# Sequential edits to a minibinder against a DinB-like domain-containing protein

The target is a DinB-like domain-containing protein from Flavobacteriaceae, and the binder is a minibinder of 80 residues.

Target sequence: MSLSSKQLASRLSQVILNGTWIANTNYKDQLTNLDYKIAIYKYNNLNSIAELTFHISYYIEGILAYFNTGKLTIKDKHSFNLPKINNQDEWENLLTNFWKQTERLLSKIEELSESDFTKPFFNIAYGDYLRNINGLIEHAYYHLGQIVLIKKLISK

Starting binder sequence: GSLSYEEMEELAEEFGDDPELREAIILLFVMLFFLQRDKRQGDGNSIFAPDIEQNIKDSRQLIKEVKEFRRRERRERRRR

The predicted pose of the binder on its target:
């Protein structure tokens, strides 16, 4: 495990699970105990909190699957295809899976060596591992900002 | 248009009385700035080949809605 891989895993953990360093909050902080009716509510034509959550979870699962199998099968056009959520238990199950898959991805990132970071991620056109892990972290922070603002609009 | 640092500074001042809102707005601008620059410098392929223009539009719409929400709150307080 390199210092860089440990730092990247820590940054992803902070945005999703347990940090306040950059955003003074994280996904787990924002979403734990959130009423599913608020989570699935679509404010105008904006994505719902649940759709944004699924979006990040979808990429985390896709990257984790790539690390485990060598196959990258996710498509951006499917990243908002949130399965129907009918009750609080289904919402909380999505969250539980999100936390669990994040922890699994963190472990895989920590296993990367310095030489792994410059290897093509899937193929040369997709850039290297470092670019894609940073991209995930940046996308996660961006959508966290959206979630905070949307909560203000619908929770008053 | 594209997001600018000047616009971010104006919004951060406007929402300075609500630190959570201010931090969320800063996250939107800073992260979109990095994502937009990364896409322009790359070949445009990645698993995050997101619609950067749509993300900018969504962020601007969301900020506009939050501004209108706060304006309505201020007007209602004055009528009491």
């Amino acid at each position: 495990m390199s210092l860089s891989s440990k730092q990247l895993a820590s940054r992803l953990s902070q945005v999703i699970l347990n940090g306040t360093w950059i955003a003074n909050t994280n996904y787990k902080d924002q979403l734990t105990n959130l009423d599913y009716k608020i989570a699935i509510y679509k404010y105008n034509n904006l994505n719902s909190i649940a759709e944004l959550t699924f979006h990040i979870s979808y990429y985390i699962e896709g990257i984790l699957a790539y690390f485990n199998t060598g196959k990258l099968t996710i498509k951006d056009k499917h990243s908002f295809n949130l399965p129907k959520i009918n009750n609080q238990d289904e919402w909380e199950n999505l969250l539980t899976n999100f936390w669990k898959q994040t922890e699994r991805l963190l472990s895989k990132i920590e296993e990367l060596s310095e030489s792994d970071f410059t290897k093509p991620f899937f193929n040369i056109a997709y850039g290297d591992y470092l670019r894609n892990i940073n991209g995930l972290i940046e996308h996660a922070y961006y959508h966290l900002g959206q979630i905070v603002l949307i909560k203000k609009l619908i929770s008053k | 248009g594209s997001l600018s640092y000047e616009e971010m500074e104006e919004l951060a001042e406007e929402f300075g009385d609500d630190p959570e809102l201010r931090e969320a707005i800063i996250l939107l601008f800073v992260m979109l700035f990095f994502l937009q620059r990364d896409k322009r410098q790359g070949d445009g392929n990645s698993i995050f080949a997101p619609d950067i223009e749509q993300n900018i539009k969504d962020s601007r719409q969301l900020i506009k809605e939050v501004k209108e929400f706060r304006r309505r709150e201020r007007r209602e307080r004055r009528r009491r």

All structures, contacts and binding outcomes described here are computed, not measured, and none should be taken as an experimental result.

## L28M + F69L

This mutant joins L28M, in binder helix 2, to F69L, in binder helix 3. It scores above the starting design in predicted binding, and both edits are carried forward. L28 rests against the target's Y142; M28 keeps that contact and also reaches Q146 and L149. At the other site, F69 touches L153 and K156 of the target, while L69 keeps only K156. The longer, flexible methionine side chain probably helps by covering more nonpolar surface, but the two edits are not separated.

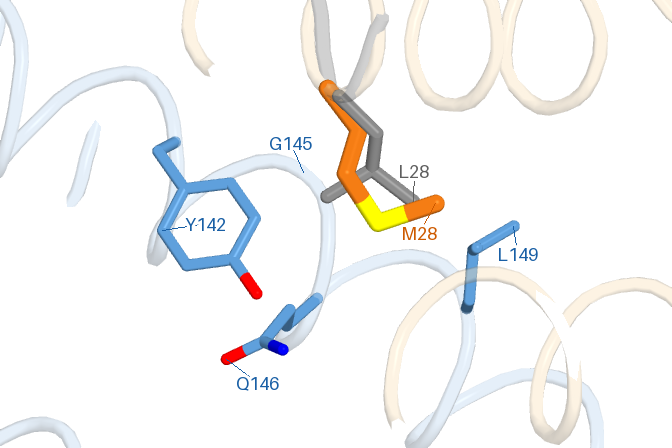
Close-up of L28M, with the old side chain in gray, the new one in orange and target residues Y142, G145, Q146 and L149 in blue. Only one of the repeated predictions is pictured each time, with dashes for its possible hydrogen bonds; only those that persist from model to model count as bonds in the text.

## E20Q + I47T

E20Q, in helix 2, is paired with I47T, in the loop before helix 3. The pair is predicted to be neutral, so the best design so far stays as it was. E20 hydrogen-bonds to the target's Q30 and lies against V148; Q20 makes only light contacts there. I47 sits among Y59, I63 and Y126, with a hydrogen bond from its backbone to Y59. T47 keeps I63 and gains a hydrogen bond to N132, while the neighboring F48 picks up I63 and N132. These gains may offset the nonpolar contact lost with the smaller threonine.

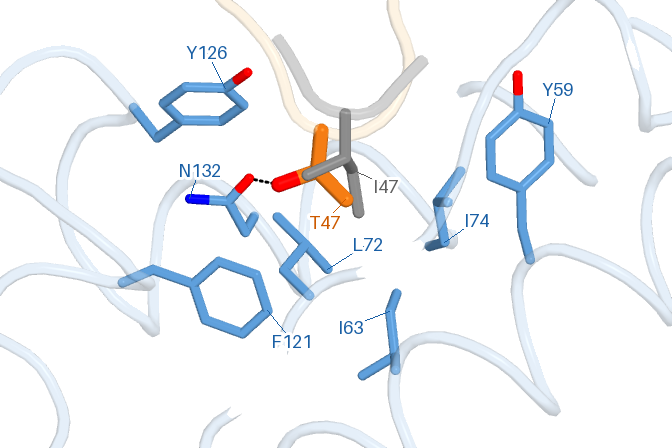
Close-up of I47T beside target residues Y59, I63, L72, I74, F121, Y126 and N132.

## L62I + E65I

Both edits, L62I and E65I, fall on helix 3. The modelled interaction gets weaker, and neither edit is kept. L62 contacts the target's L46, Q146, L149 and I150, whereas I62 holds only L46 and L149. E65 hydrogen-bonds to Y43 and also touches L153; I65 gives up the hydrogen bond but spreads over Y43, N44, L46 and L153. One plausible reason is that the nonpolar contact gained at 65 does not repay what is lost at 62, although the pair cannot show which edit costs more.

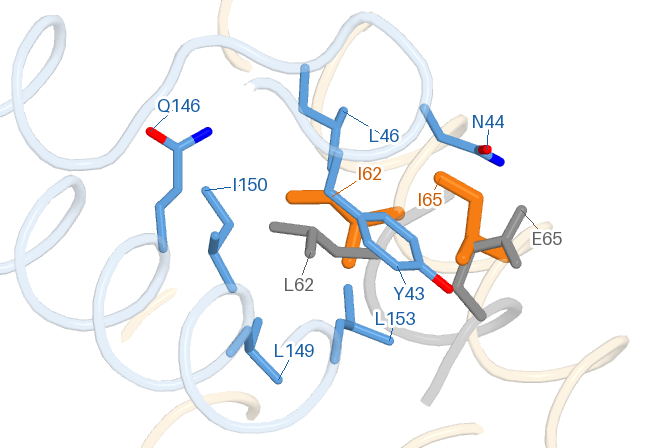
Close-up of L62I and E65I, with target residues Y43, N44, L46, Q146, L149, I150 and L153.

## A49R + N55V

Here A49R, at the start of helix 3, is combined with N55V, further along it. The combination is disfavored by the calculation, and the best design so far is retained. Neither A49 nor R49 has a lasting contact with the target. At 55, both side chains lie against Y142, and the hydrogen bond to Y142 survives because it comes from the binder's backbone. The losses are elsewhere: E20 no longer hydrogen-bonds to Q30, L32 leaves Y142, and D38 comes near the target's E138, a like charge. The contacts at the edited positions do not explain the drop.

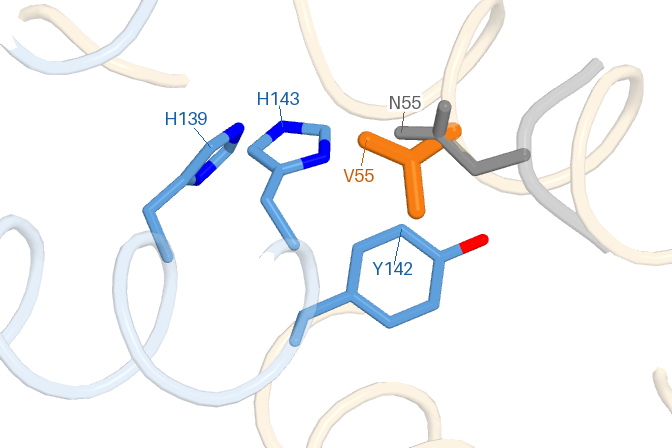
Close-up of N55V, with target residues H139, Y142 and H143.

## L21R + L62H

L21R, in helix 2, is tested with L62H, in helix 3. Predicted affinity decreases sharply, and both edits are dropped. L21 lies against the target's L149 and K152, and L62 covers L46, Q146, L149 and I150. With R21 and H62 in place, the model no longer settles on a dependable placement of the binder, so there are no new contacts to interpret. A likely contributor is the positive charge of R21 arriving near K152, also positive, but H62 puts a polar ring in a largely nonpolar patch at the same time.

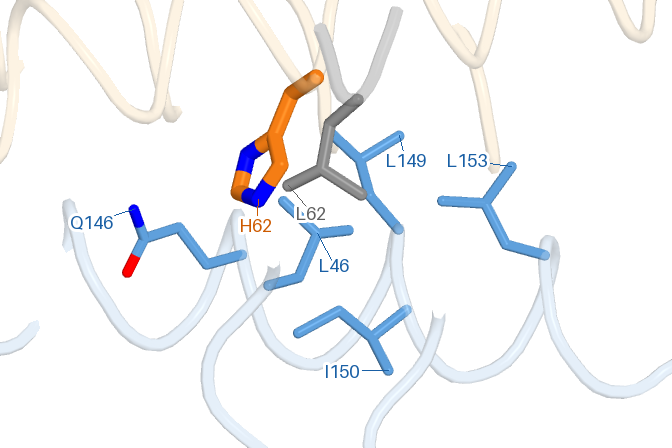
Close-up of L62H, with target residues L46, Q146, L149, I150 and L153.

## F34Y + L62F

F34Y, in helix 2, accompanies L62F, in helix 3. The predicted affinity is essentially unchanged, and the best design so far remains in place. F34 only grazes the target's E138, and Y34 does the same despite its added hydroxyl. F62 reproduces every contact of L62, touching L46, Q146, L149 and I150. Phenylalanine is also large and nonpolar, which may be why this patch accepts it. Around the edits, E65 gains N44, while V66 loses L153 and E20 loses its hydrogen bond to Q30.

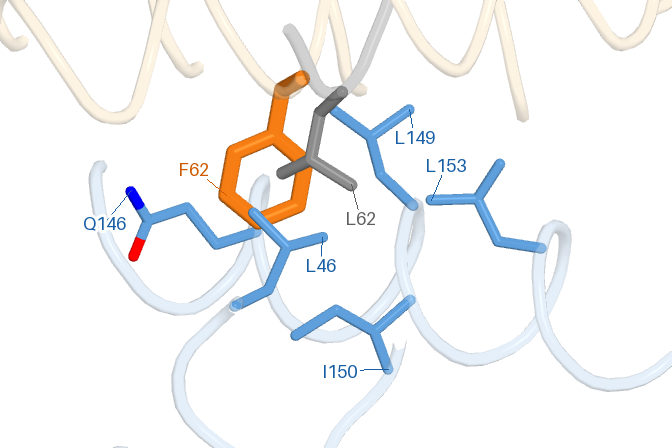
Close-up of L62F against target residues L46, Q146, L149, I150 and L153.

## L35T

L35T is a single edit near the end of helix 2. The calculation finds it neutral, and L35 stays. The leucine touches the target's E138, H139 and Y142; the smaller threonine retains just a faint contact with E138. Nearby, D38 loses a salt bridge with R131, while the backbone of I47 trades a hydrogen bond to Y59 for one to N132, and F48 gains I63. Since so much contact disappears at no predicted cost, L35 probably contributes little to binding in this model.

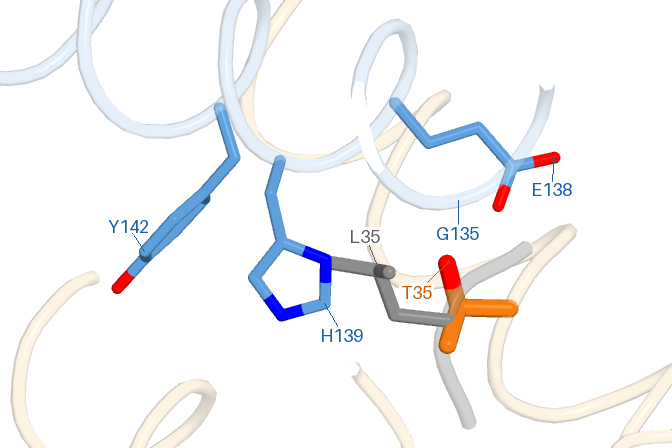
Close-up of L35T, with target residues G135, E138, H139 and Y142.

## L62T + V66I

L62T and V66I lie one turn apart on helix 3. Together they score below the best design so far and are not carried forward. T62 touches only L149, giving up L46, Q146 and I150 on the target. I66 does the reverse, keeping L153 and adding L149. The smaller, more polar threonine is the likelier source of the loss, since I66 gains contact, but the edits are never tested apart.

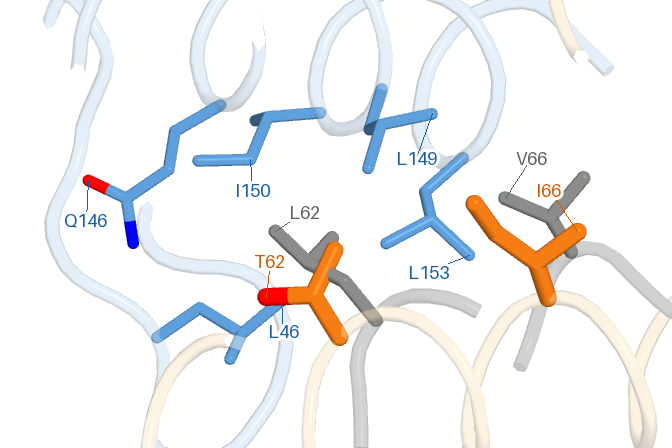
Close-up of L62T and V66I, with target residues L46, Q146, L149, I150 and L153.

## G42A + E73T

G42A changes the loop after helix 2, and E73T changes the far end of helix 3. This mutant is predicted to perform about as well as the best design so far, which is left unaltered. Both G42 and A42 make only slight contact with the target's R131. E73 grazes K156, and T73 does not reach the target in any lasting way. The lost negative charge apparently matters little, perhaps because its contact with K156 is so slight to begin with.

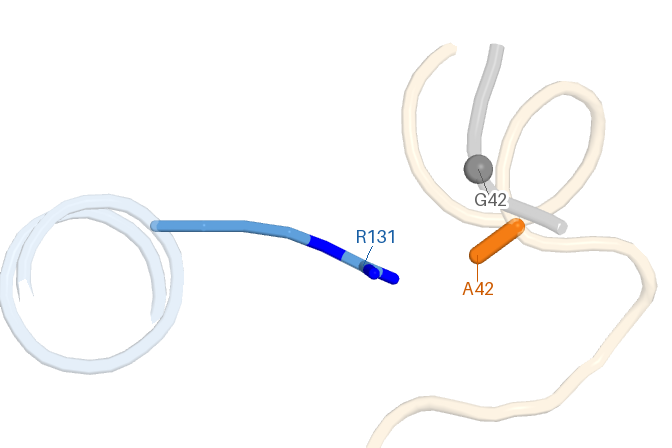
Close-up of G42A beside target residue R131.

## D43V + I47F

Two loop edits, D43V and I47F, are made together. The calculation neither favors nor disfavors them, so they are set aside. D43 lies lightly near the target's A125, while V43 rests against R131. F47 keeps Y59 and I63, along with the backbone hydrogen bond to Y59, but exchanges Y126 for L72 and I74. This nonpolar pocket seems able to accommodate a larger aromatic side chain. Against that, the backbone of N45 loses a hydrogen bond to R131, and D38 moves close to the like-charged E138.

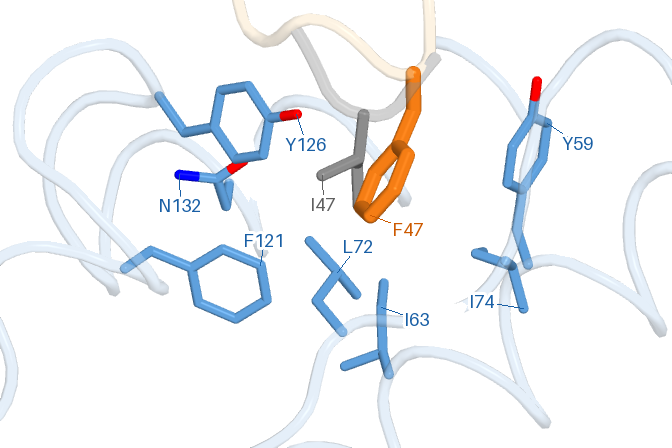
Close-up of I47F, with target residues Y59, I63, L72, I74, F121, Y126 and N132.

## L21V

L21V stands alone, in helix 2. It is predicted to be beneficial, and V21 joins the best design so far. The shorter valine touches the same target residues as the leucine, L149 and K152. A24 gains contact with G145, but I25 leaves L149, E20 loses its hydrogen bond to Q30, and the backbone of N45 loses one to R131. The contacts therefore do not account for the gain. They show only that a smaller nonpolar side chain still fits here.

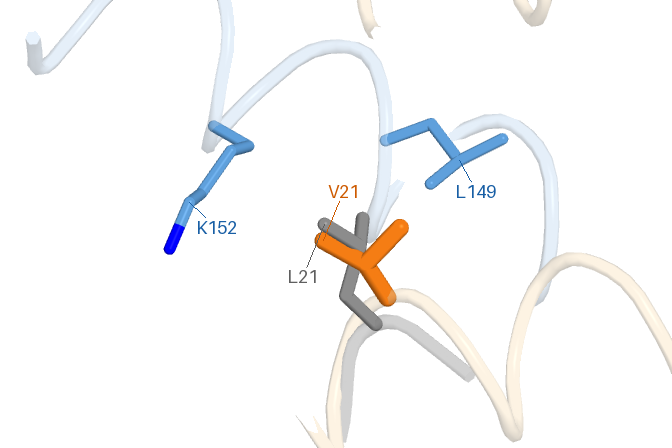
Close-up of L21V, with target residues L149 and K152.

## F34R + L69N

F34R, in helix 2, is joined by L69N, in helix 3. The modelled interaction gets stronger, and both edits are carried forward. R34 touches the target's E138, as F34 does, but now brings a positive charge to a negative residue. That attraction is a reasonable explanation for at least part of the gain. N69 keeps L153 and gives up K152 and K156. The partners are not tested separately, so the benefit cannot be divided between them.

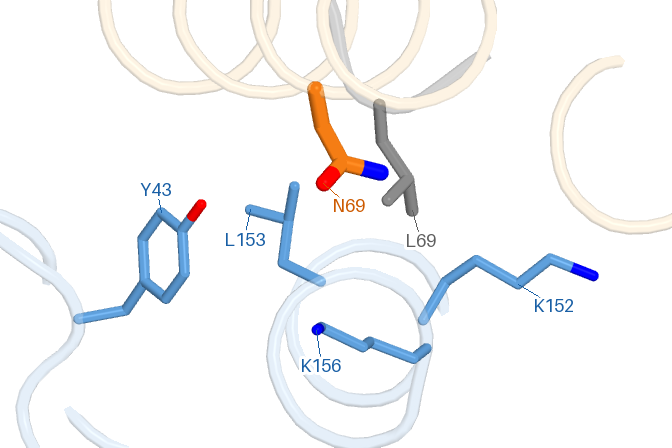
Close-up of L69N, with target residues Y43, K152, L153 and K156.

## D38R + L62F

D38R, near the end of helix 2, is paired with L62F. The pair is predicted to be deleterious, and the best design so far keeps D38 and L62. R38 forms a salt bridge with the target's E138, but the backbone hydrogen bond from D38 to R131 is gone. F62 again matches all the contacts of L62. Because F62 is neutral alongside F34Y, suspicion falls on R38, whose positive charge may sit poorly near R131. That remains an inference, as the two backgrounds differ.

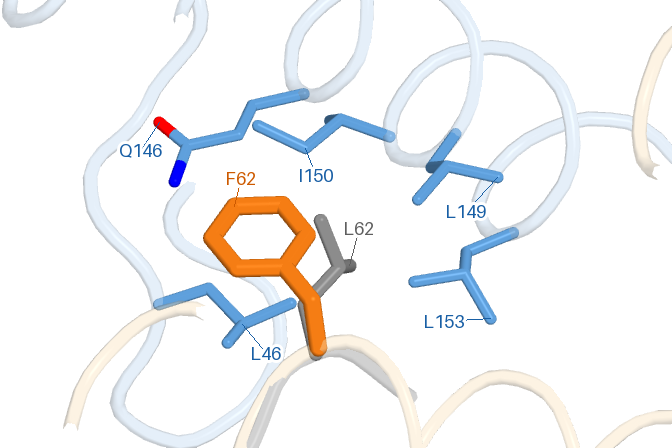
Close-up of L62F in the pair with D38R, showing target residues L46, Q146, L149, I150 and L153.

## I25F + F48H

I25F, in helix 2, comes with F48H, in the loop before helix 3. Predicted affinity falls by a large margin, and neither edit is kept. F25 has only a light hold on the target's L149, which I25 contacts firmly. H48 keeps all of F48's neighbors, Y59, G135, L136 and H139, and its side chain adds hydrogen bonds to H139 and to the backbone of N132 and L136. More contacts thus accompany a much poorer prediction. Placing a polar ring where a nonpolar one sat may cost more than those bonds return, but I25F could share the blame.

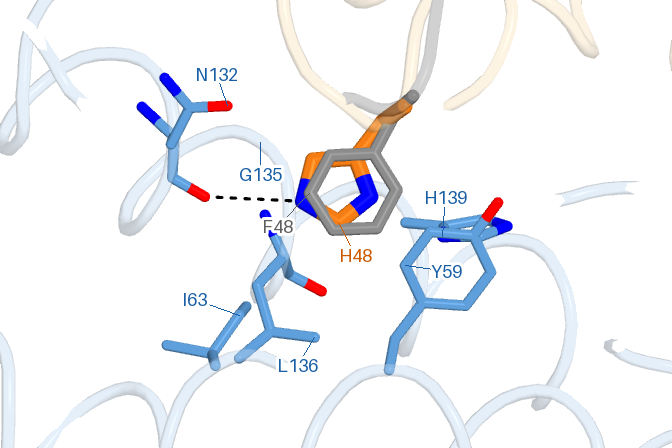
Close-up of F48H, with target residues Y59, I63, N132, G135, L136 and H139.

## E53P + V66M

Both edits, E53P and V66M, are in helix 3. The mutant scores above the best design so far in predicted binding, and P53 and M66 are retained. Neither E53 nor P53 has a lasting contact with the target. M66 holds L149 but loses the L153 contact of V66. Elsewhere, E20 reaches K152, L27 reaches L144 and S46 reaches N132. The contacts at the edited sites do not explain the improvement, and its source within the pair is unknown.

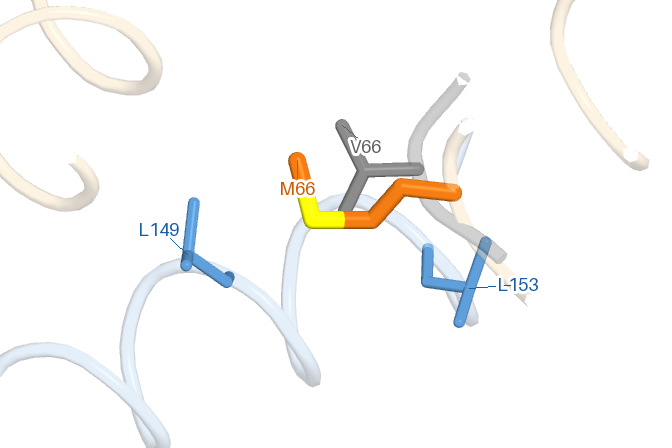
Close-up of V66M, with target residues L149 and L153.

## M31F + N45Q

M31F, in helix 2, is combined with N45Q, in the loop. The calculation disfavors the pair, and the best design so far is unchanged. F31 touches the same target residues as M31: E138, Y141 and Y142. N45 forms backbone-to-backbone hydrogen bonds with A125 and G127, of which Q45 keeps only the one with A125. D38 also loses its backbone hydrogen bond to R131, and D51 its hydrogen bond to Y59. These lost polar contacts may outweigh new nonpolar ones made by I47, E65 and M66.

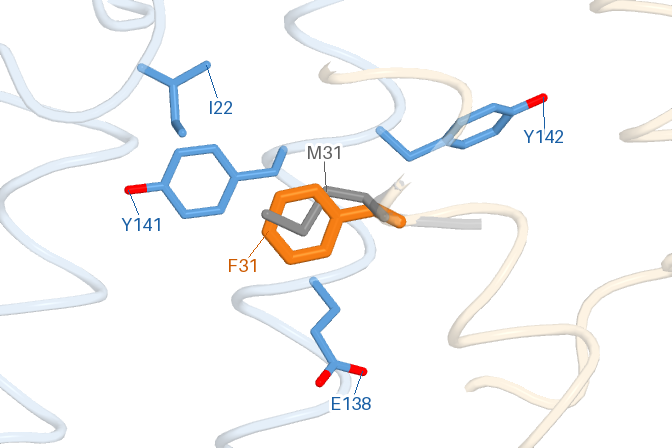
Close-up of M31F, with target residues I22, E138, Y141 and Y142.

## S46N

S46N is a single loop edit. It leaves the predicted affinity about where it was, and S46 is kept. The serine contacts the target's N132; the larger asparagine touches both N132 and R131. M66 also gains L153, while N45 loses its backbone-to-backbone hydrogen bond with A125. Gain and loss plausibly cancel.

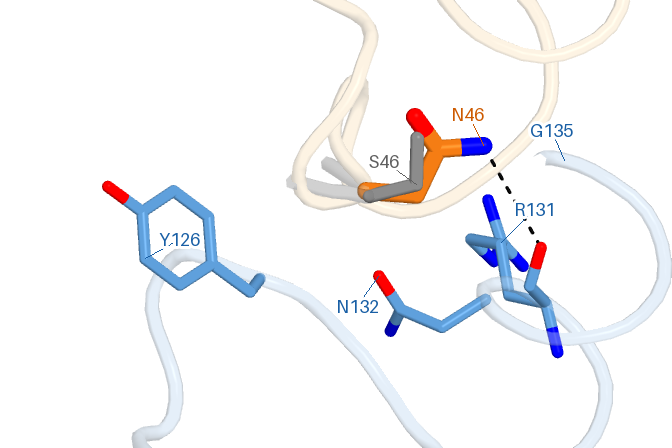
Close-up of S46N, with target residues Y126, R131, N132 and G135.

## The best design and what this target wants

The best design overall is the one carrying L21V, L28M, F34R, E53P, V66M and F69N relative to the start. Its predicted binding is far better than that of the starting design.

Final binder sequence: GSLSYEEMEELAEEFGDDPEVREAIILMFVMLFRLQRDKRQGDGNSIFAPDIPQNIKDSRQLIKEMKENRRRERRERRRR

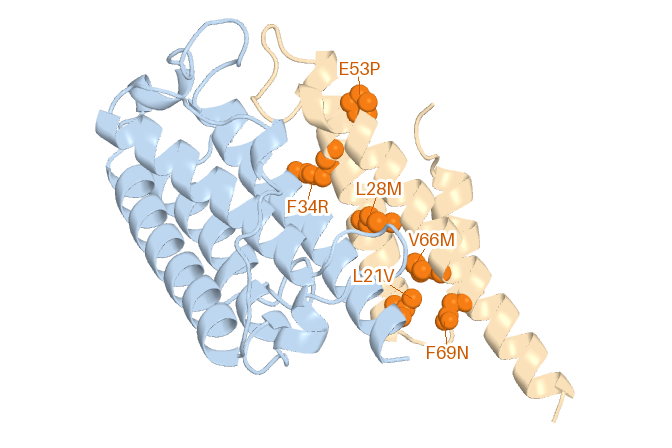
The whole final complex, with the target in pale blue, the binder in pale orange and the side chains that differ from the start as orange spheres.

The predictions favor a nonpolar face built from helices 2 and 3. V21, A24, I25, M28, L62 and M66 gather around the target's L149, while M28, M31, L32 and N55 meet Y142. Position 62 favors a large nonpolar side chain: leucine is kept and phenylalanine is neutral in one pair, while the pairs containing isoleucine, threonine or histidine all fare worse. At 21, valine alone improves on leucine, whereas arginine appears in a pair that fails badly.

In the loop, F48 fills a site formed by Y59, G135, L136 and H139, and keeping it aromatic and nonpolar looks prudent, though histidine is tried only with I25F. Position 47 is more forgiving, with threonine and phenylalanine each neutral in pairs. L35 and S46 also tolerate their single edits.

Charge should complement the target. In the final model, D18 and E20 form salt bridges with K152, and R34 forms one with E138. The predictions give reason to avoid positive charge beside K152 or R131, and polar side chains in the L149 patch. Contact counts alone are a poor guide: H48 gains hydrogen bonds in a much weaker mutant, while V21 improves the prediction without touching any new target residue.